# Substitutions in a minibinder against a winged helix protein

The target is a winged helix DNA-binding domain-containing protein from an Acidobacteriota bacterium.

Target sequence: MLIVLQTGSGLFVDFDRHLTSSARLSIVAALVNNDRLSFTELKARTGLADGNLHIQTKKLEEHGYLIKTKAPRGGRSVTFFHLSTEGLGAFELHIRKLQRILDARVTLPMPVSRVEYQDASRVW

Starting binder sequence: SNESKYEGYDKGENSDSIFVNGKEEPAKAGNKESLKEAFSKFSTEELKEFVKALRELEEKGDEDYPPEDEEDKKLAKFYADIAEEVLKERQ

Here is the predicted structure of the unmutated complex.
Amino acid sequence: MLIVLQTGSGLFVDFDRHLTSSARLSIVAALVNNDRLSFTELKARTGLADGNLHIQTKKLEEHGYLIKTKAPRGGRSVTFFHLSTEGLGAFELHIRKLQRILDARVTLPMPVSRVEYQDASRVW
Amino acid sequence: SNESKYEGYDKGENSDSIFVNGKEEPAKAGNKESLKEAFSKFSTEELKEFVKALRELEEKGDEDYPPEDEEDKKLAKFYADIAEEVLKERQ
């Protein structure tokens, strides 16, 4: 079990590189909450500029976290974006890593001014 | 079983496109001529905003996060250079 603490101890952070980008994390988070989104809907929800959103969705697709499909809407073929099974799993793991950091804080008996990695392993 | 091992790979390839100002134009990834043709269908103002966003990504990376991803910069440069060629041809 990898524990990530923001302390003076110098702990390693082992997060998924594709999800450490705020841009890519925003895209994935929007798709977790919505089964599918068009490019325009993604732009509205993420606030990313067109060029940046284009690059980031391309990278997520090439890595296998994002799927594109085409479906008719108003007589036009519209591209919709979805999370793949792999993308959803990666996001869930990312959230669990963050939750473990919060859980480590909650298990301490008092507000801690000197939380260290070794103290996190000895919960009171 | 076949639990979506090909899900997304095949479906994403046929939708290779450029998105500018919320509009989609077909293009082949990595194909300069195809990309120039797609970019040529957008207004000068739309392309300028697109290039600006990509040059910012190329130069600074993602400002709200850890160090820049070099592949992001390469992709940003690739698309920005091509879109700028279209802009220069309009002058």

All structures and binding outcomes here are computed predictions, and none comes from an experiment.

## Trial 1

Does the Tyr79Ile variant of the binder hold the target more tightly?

Prediction: Seemingly not; its grip loosens. Tyr79, in the binder's fourth helix, rests against target His54. With isoleucine, the binder cannot be placed reliably on the target, perhaps because a short, branched side chain cannot match the ring's reach. The starting sequence remains the working design.

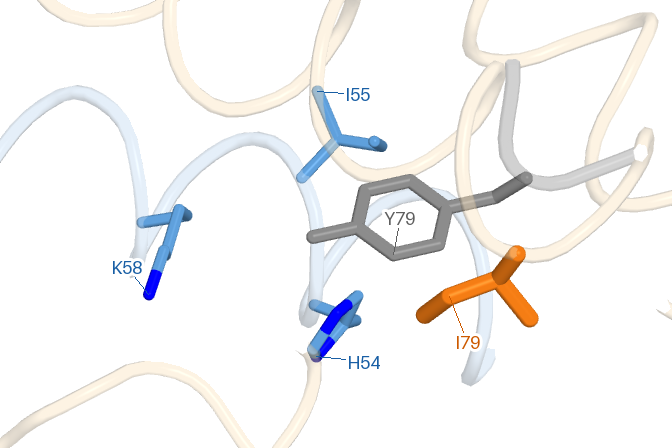
Tyr79Ile laid onto the earlier pose, with the old side chain gray, the new one orange, and target His54, Ile55 and Lys58 blue. Dashes in these pictures mark polar contacts in a single prediction; a bond that most other predictions lack is treated as absent in the text.

## Trial 2

Does Val20His/Glu25Val/Glu68Asp improve complementarity with the target?

Prediction: Yes, modelled binding improves. In the binder's first strand, Val20 only grazes target Asp50, whereas His20 lies against it and forms a hydrogen bond. Binder loop residue Glu68 has no steady partner, but Asp68 forms salt bridges with target Arg17, Arg24 and Lys59. Binder position 25 makes no lasting contact either way.

The pose also shifts: binder Asp64 meets target Ser21 and binder Tyr79 meets target Lys58, while binder Asp69 loses its bridge to target Lys59. The new polar contacts plausibly help, though no substitution can be credited alone. All three enter the working design.

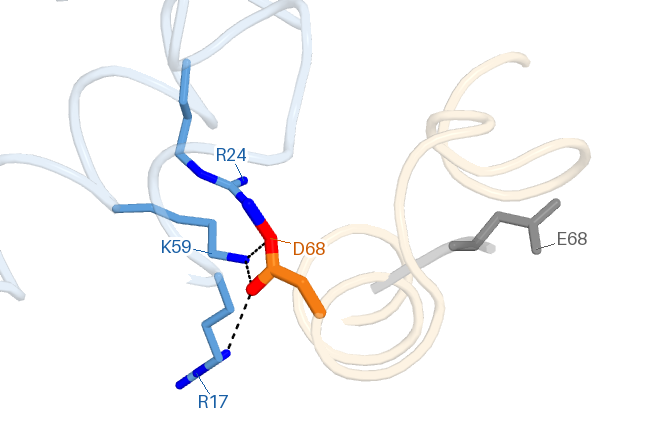
Glu68Asp with target Arg17, Arg24 and Lys59, the old binder laid onto the new pose.

## Trial 3

Would the binder bind better or worse after Tyr6Glu/Glu7Lys/Leu57Ile?

Prediction: Worse, apparently. Tyr6, in the binder's first helix, covers target Ile67, Thr69 and His82, and its neighbour Glu7 skims target Thr69 and Lys70. Leu57, in the binder's third helix, touches target Ile55. The variant has no dependable placement. Trading an aromatic ring for a charge may cost packing, but the three effects cannot be separated. The working design stands.

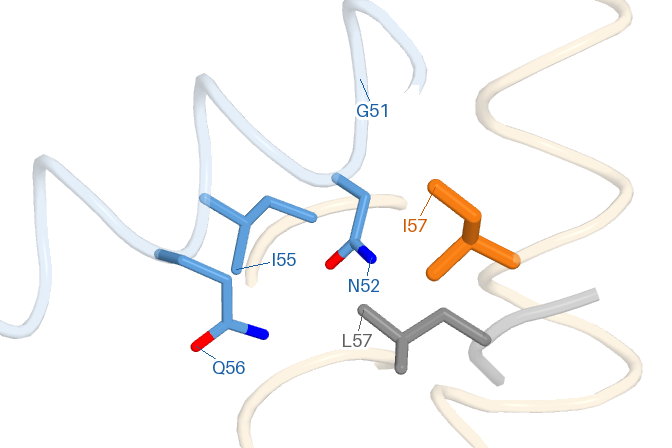
Leu57Ile beside target Gly51, Asn52, Ile55 and Gln56.

## Trial 4

What would you expect if Gly8Leu were applied to the binder?

Prediction: Expect weaker binding, most likely. Gly8, in a binder loop, makes a backbone-to-backbone hydrogen bond with target Lys70. Leu8 only brushes that target strand, and backbone bonds form instead from binder Glu7 and Tyr9 to target Lys70 and Lys68. Binder Tyr6, Asp72 and Tyr79 each lose some packing. Glycine may allow a loop shape that leucine disfavors, and it stays.

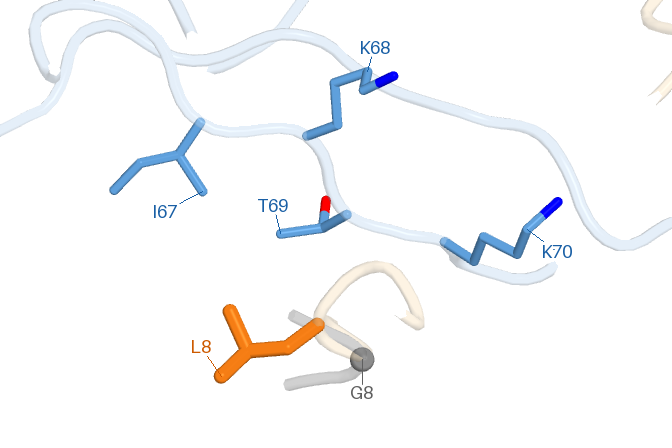
Gly8Leu alongside target Ile67, Lys68, Thr69 and Lys70.

## Trial 5

Is binding increased, decreased or unchanged by Phe50Tyr?

Prediction: Increased. Phe50, in the binder's third helix, sits against target Asp50 and Gly51, while Tyr50 makes only glancing contact with target His54. These local contacts do not explain the gain. The benefit may be indirect, since binder Asp16 and Asp72 gain hydrogen bonds to target His54 and Gln56, respectively, although binder Asp64 leaves target Ser21. Tyr50 joins the working design.

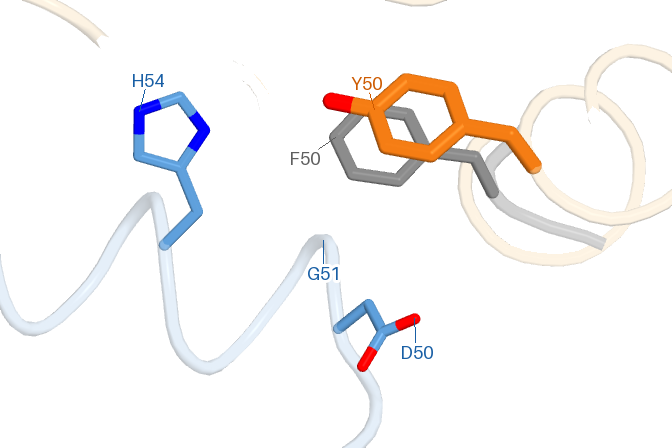
Phe50Tyr near target Asp50, Gly51 and His54.

## Trial 6

Does the Ser17Ala/Glu24Gly/Asp72Glu variant hold on more tightly?

Prediction: Seemingly not; its grip loosens greatly. Binder Ser17 has a backbone hydrogen bond with target His54. Glu24, in the binder's second strand, pairs with target Lys70 and hydrogen-bonds to target Thr79. Asp72, in its fourth helix, engages target Gln56 and Lys59.

No credible arrangement emerges for the variant. Glycine removes a carboxylate and may loosen the strand, while glutamate pushes another carboxylate farther out; either could contribute. None of the three is kept.

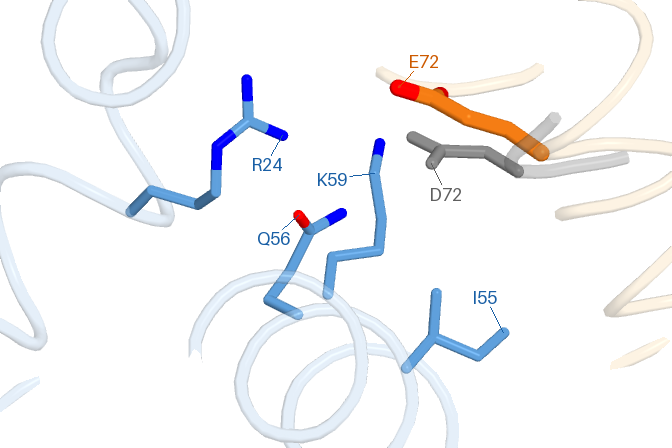
Asp72Glu laid onto the earlier pose, with target Arg24, Ile55, Gln56 and Lys59.

## Trial 7

Does Tyr9His give a better fit at the interface?

Prediction: No, computed binding worsens. Binder loop residue Tyr9 lightly touches target Thr69, and His9 finds no steady partner. The larger ring may help seat the loop, though so faint a contact hardly explains the result. The working design keeps tyrosine.

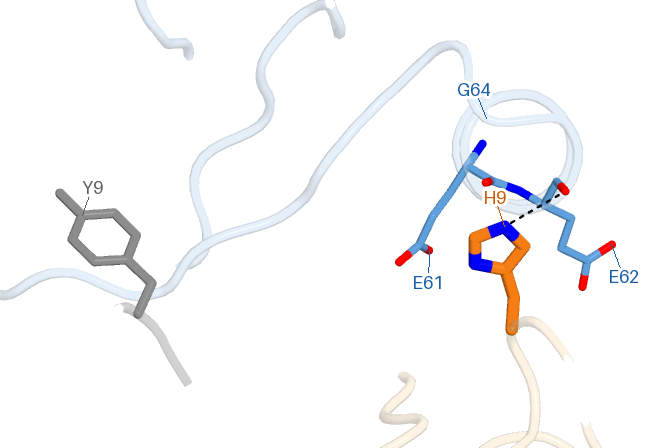
Tyr9His with target Glu61, Glu62 and Gly64, the old binder laid onto the new pose.

## Trial 8

Would binding be better or worse after Leu75Phe?

Prediction: Worse, it appears. Leu75, in the binder's fourth helix, nestles against target Ile55 and Lys59, and phenylalanine meets the same residues. With the partners unchanged, shape is a possible cause: a rigid ring may fit this stretch of target helix less well than leucine. Leu75 is retained.

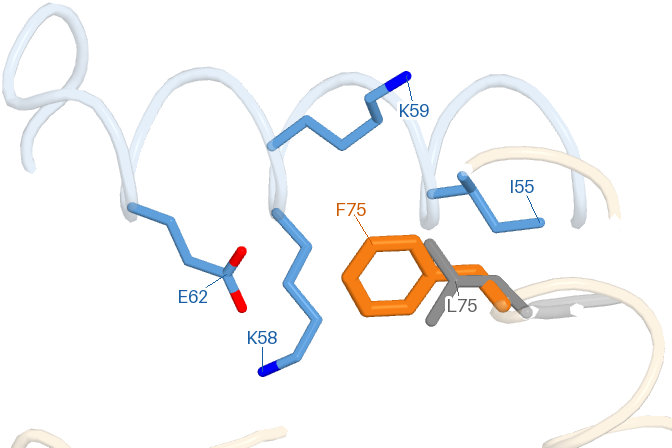
Leu75Phe facing target Ile55, Lys58, Lys59 and Glu62.

## Trial 9

What would you expect from a binder carrying His20Asn/Ala29Trp/Glu71Asp?

Prediction: Expect much weaker binding. Binder His20 hydrogen-bonds to target Asp50, and binder Ala29 just reaches target Lys58. Binder Glu71 leans on target Lys59, close to the like charge of target Glu62. The variant's position on the target is uncertain. A lost histidine bond, crowding by tryptophan or the shorter reach of aspartate could each be responsible. The working design is unchanged.

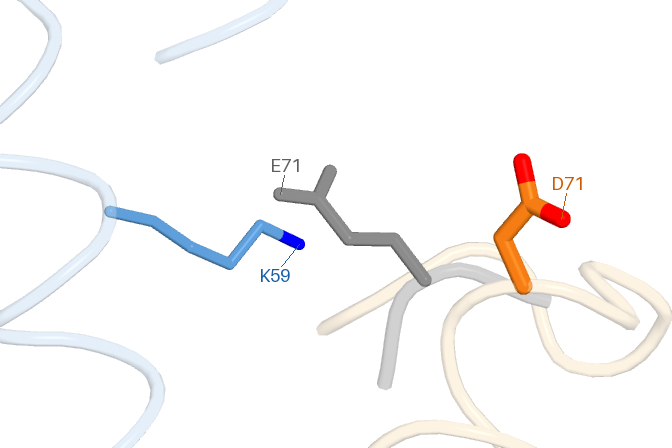
Glu71Asp laid onto the earlier pose, beside target Lys59.

## Trial 10

How would you classify binding after Leu54Ile: increased, decreased or unchanged?

Prediction: Decreased. Leu54, in the binder's third helix, lies over target Gly51. Isoleucine keeps that contact and adds target Ile55, and binder Glu3 reaches target Ile67, but binder Asp72 loses its hydrogen bond to target Gln56. That loss, or the poorer fit of a beta-branched residue in a helix, may outweigh the added packing. Leucine stays.

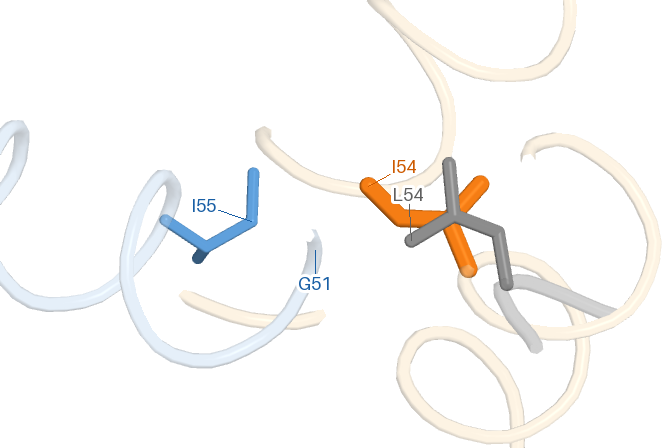
Leu54Ile next to target Gly51 and Ile55.

## Trial 11

Does Glu13Lys/Phe19Leu/Asp72Glu tighten the binder's hold?

Prediction: Seemingly not; the hold is far looser. Binder loop residue Glu13 has only marginal contact with target Glu61, but Phe19, in the binder's first strand, fits against target Phe39, Thr79 and Phe81. Binder Asp72 bonds with target Gln56 and Lys59. The variant cannot be positioned with confidence. Losing aromatic packing is a plausible cause, although the other substitutions may share the blame. All three are dropped.

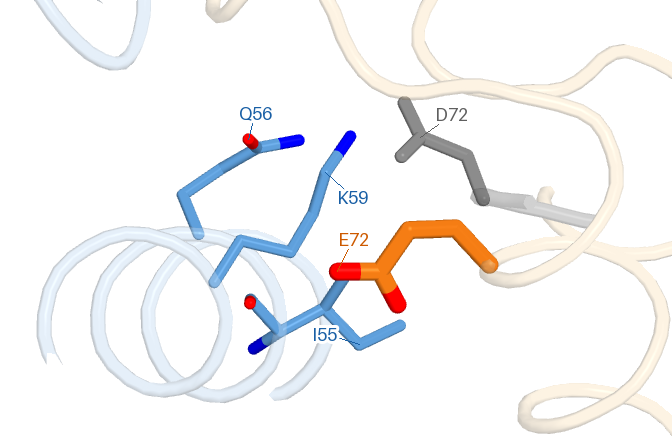
Asp72Glu laid onto the earlier pose, with target Ile55, Gln56 and Lys59.

## Trial 12

Does Phe19Trp improve complementarity at the interface?

Prediction: Yes, modelled binding improves greatly. Tryptophan keeps the contacts that binder Phe19 makes with target Phe39, Thr79 and Phe81, and extends to target His54. Its double ring probably fills this largely aromatic patch more completely. Elsewhere, binder Leu75 gains contact with target Lys58, while binder Glu24 gives up its salt bridge to target Lys70. Trp19 enters the working design.

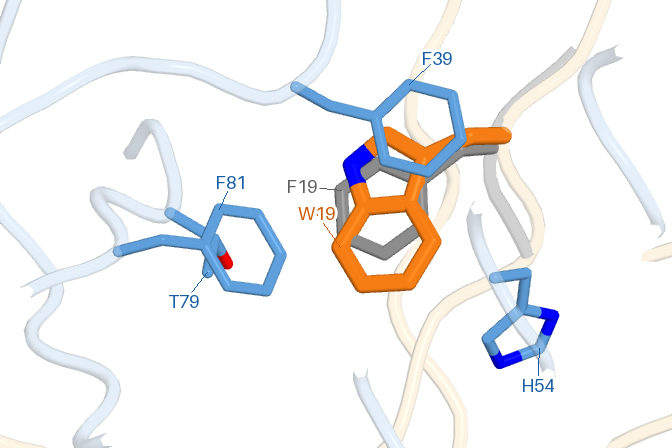
Phe19Trp among target Phe39, His54, Thr79 and Phe81.

## Trial 13

Would the binder fare better or worse with Ser15Arg/Glu24His/Tyr50Arg?

Prediction: Far worse, apparently. Binder Ser15 makes a backbone hydrogen bond with target Lys68, binder Glu24 bonds to target Thr79, including its backbone, and binder Tyr50 skims target Gly51 and His54. The variant yields no trustworthy complex. Added positive charge may be unwelcome on this lysine-rich surface, and histidine may not replace the glutamate's bonds, but neither effect is isolated. The working design stands.

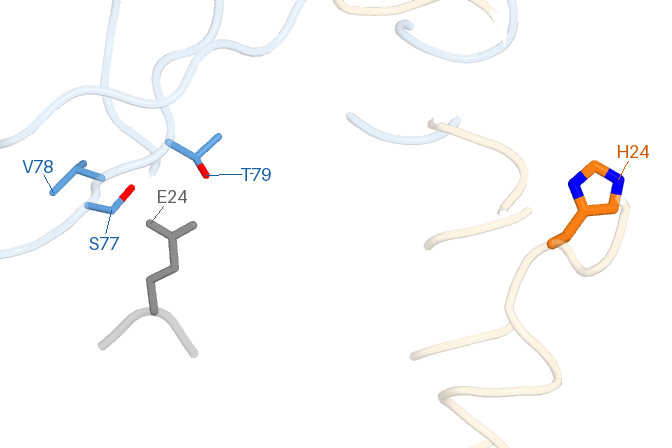
Glu24His laid onto the earlier pose, with target Ser77, Val78 and Thr79.

## Trial 14

What would you expect after Trp19Met?

Prediction: Expect far weaker binding, in all likelihood. Methionine still meets target Phe39, Thr79 and Phe81 but misses His54, which also loses its hydrogen bond with binder Asp16. Binder Asp69 parts from target Arg17, and binder Glu71 from target Lys59. Contacts gained by binder Tyr6, His20 and Glu24 do not appear to compensate. Together with trial 12, this suggests that the site rewards a broad ring beyond mere hydrophobicity. Tryptophan stays.

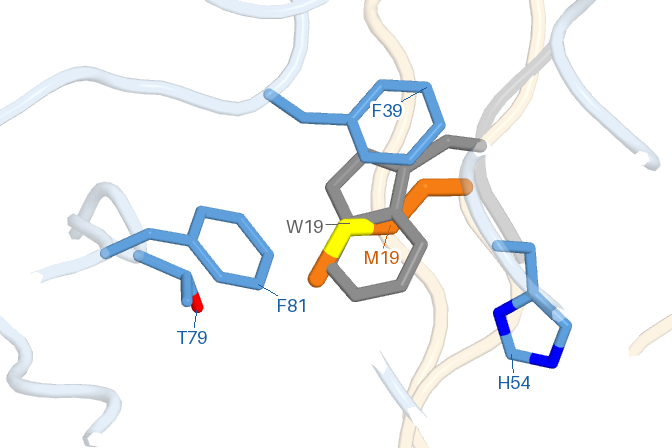
Trp19Met among target Phe39, His54, Thr79 and Phe81.

## Trial 15

Does Leu75Asn leave binding increased, decreased or unchanged?

Prediction: Sharply decreased. Binder Leu75 lies against target Ile55, Lys58 and Lys59, and with asparagine the binder has no reliable placement. Isoleucine and the hydrocarbon stems of the lysines offer a nonpolar surface that probably suits a small amide poorly. Since phenylalanine also falls short, both shape and hydrophobicity seem to matter. The working design keeps leucine.

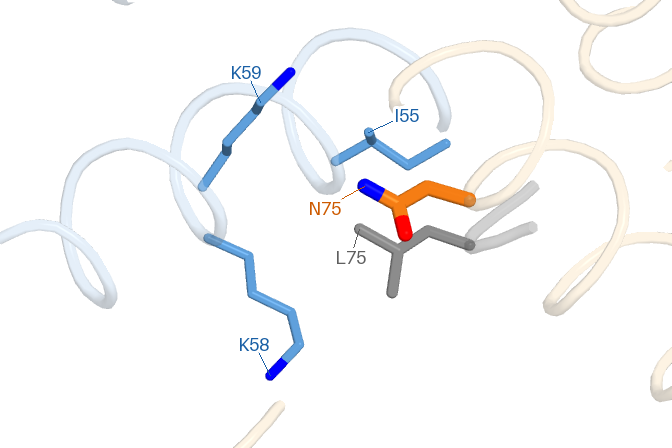
Leu75Asn facing target Ile55, Lys58 and Lys59.

## Trial 16

Does the Asn21Ser variant grip the target more tightly?

Prediction: Seemingly not; its grip slackens. Either residue in this binder loop makes a backbone hydrogen bond with target Asp50, so the direct contact offers no explanation. Farther away, binder Asp69 loses its salt bridges to target Arg17 and Lys59, and binder Leu75 leaves target Lys58. Those losses may outweigh a new contact between binder Tyr6 and target Ile67. Asn21 is retained.

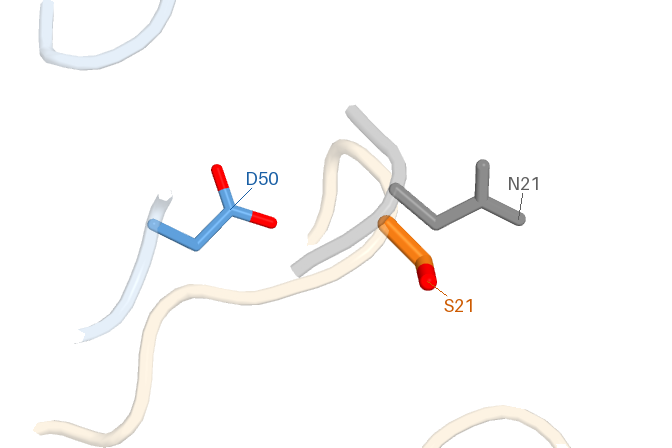
Asn21Ser beside target Asp50.

## Trial 17

Does Asp10Ser/Tyr50His/Asp62Gln make the surfaces more complementary?

Prediction: No, computed binding is about the same. All three original binder residues touch the target only lightly. Ser10 has no steady contact, His50 settles against target Asp50, and Gln62 hydrogen-bonds to target Asn52. Binder Glu24 and Asp68 gain salt bridges to target Lys70 and Arg17, respectively, while binder Asp69 loses its own. Gains and losses may cancel, and the working design stays as it is.

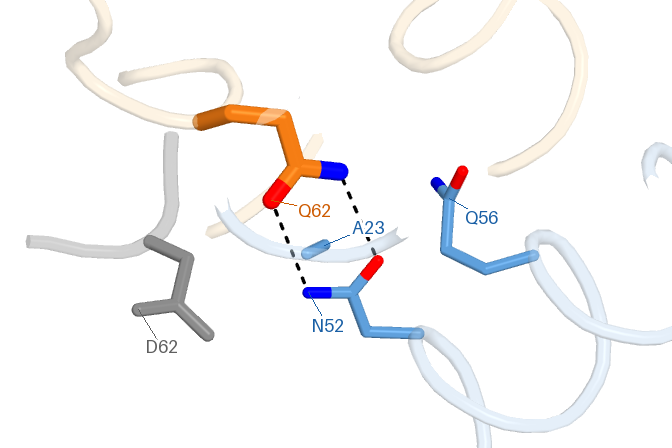
Asp62Gln with target Ala23, Asn52 and Gln56, the old binder laid onto the new pose.

## Trial 18

Would the binder bind better or worse after Asp62Trp/Asp69Met/Asp72Glu?

Prediction: Much worse, apparently. Binder Asp62 grazes target Asn52 and binder Asp69 pairs with target Arg17 and Lys59; neither replacement holds a steady contact. Binder Asp72 bridges to target Arg24 and Lys59 and hydrogen-bonds to target Gln56, whereas Glu72 only brushes them. The pose shifts, and binder Glu24 trades its bond to the backbone of target Thr79 for a bridge to target Lys70. Disrupted charge pairing at the basic patch is a likely cause, though no single substitution is isolated. None is kept.

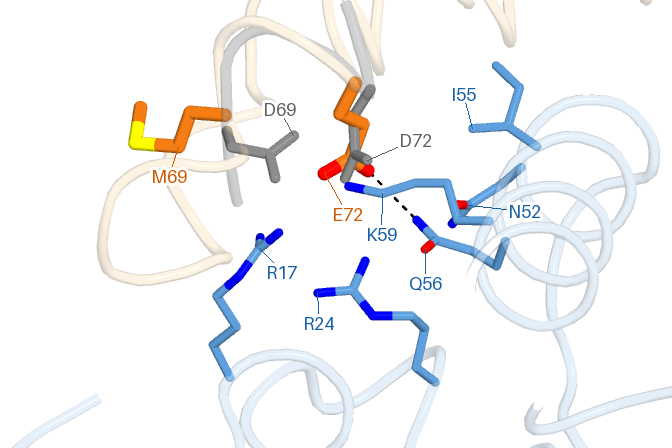
Asp72Glu and Asp69Met with target Arg17, Arg24, Asn52, Ile55, Gln56 and Lys59.

## What the target wants from a binder

The best design overall comes from trial 12. It carries Phe19Trp/Val20His/Glu25Val/Phe50Tyr/Glu68Asp, has a confidently modelled interface, and is predicted to bind far better than the starting design.

Final binder sequence: SNESKYEGYDKGENSDSIWHNGKEVPAKAGNKESLKEAFSKFSTEELKEYVKALRELEEKGDEDYPPDDEEDKKLAKFYADIAEEVLKERQ

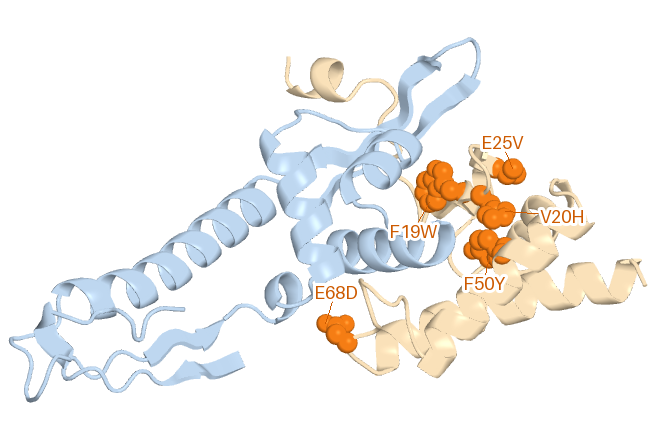
The whole final complex, with the target pale blue, the binder pale orange, and side chains that differ from the start as orange spheres.

The predictions favor a broad aromatic side chain at binder position 19, with tryptophan spanning target Phe39, His54, Thr79 and Phe81. Along the target helix from Gly51 to Lys59, they favor binder Leu54, Leu75 and Tyr79. Tyrosine is also preferred to phenylalanine at binder position 50, despite little direct contact.

Around this packing, the favored design sets binder Asp68, Asp69 and Asp72 against target Arg17, Arg24 and Lys59. It hydrogen-bonds binder His20 to target Asp50 and binder Glu24 to target Thr79. Support for these polar positions comes from combined substitutions and is less specific. Single substitutions support keeping Gly8, Tyr9 and Asn21 in the binder's loops.

The predictions disfavor shrinking binder position 19, placing asparagine or phenylalanine at 75, using isoleucine at 54 or 79, and replacing the glycine at 8 with leucine. Every variant containing Asp72Glu is predicted to bind far worse, so the shorter acid is the safer choice, although that substitution never appears alone.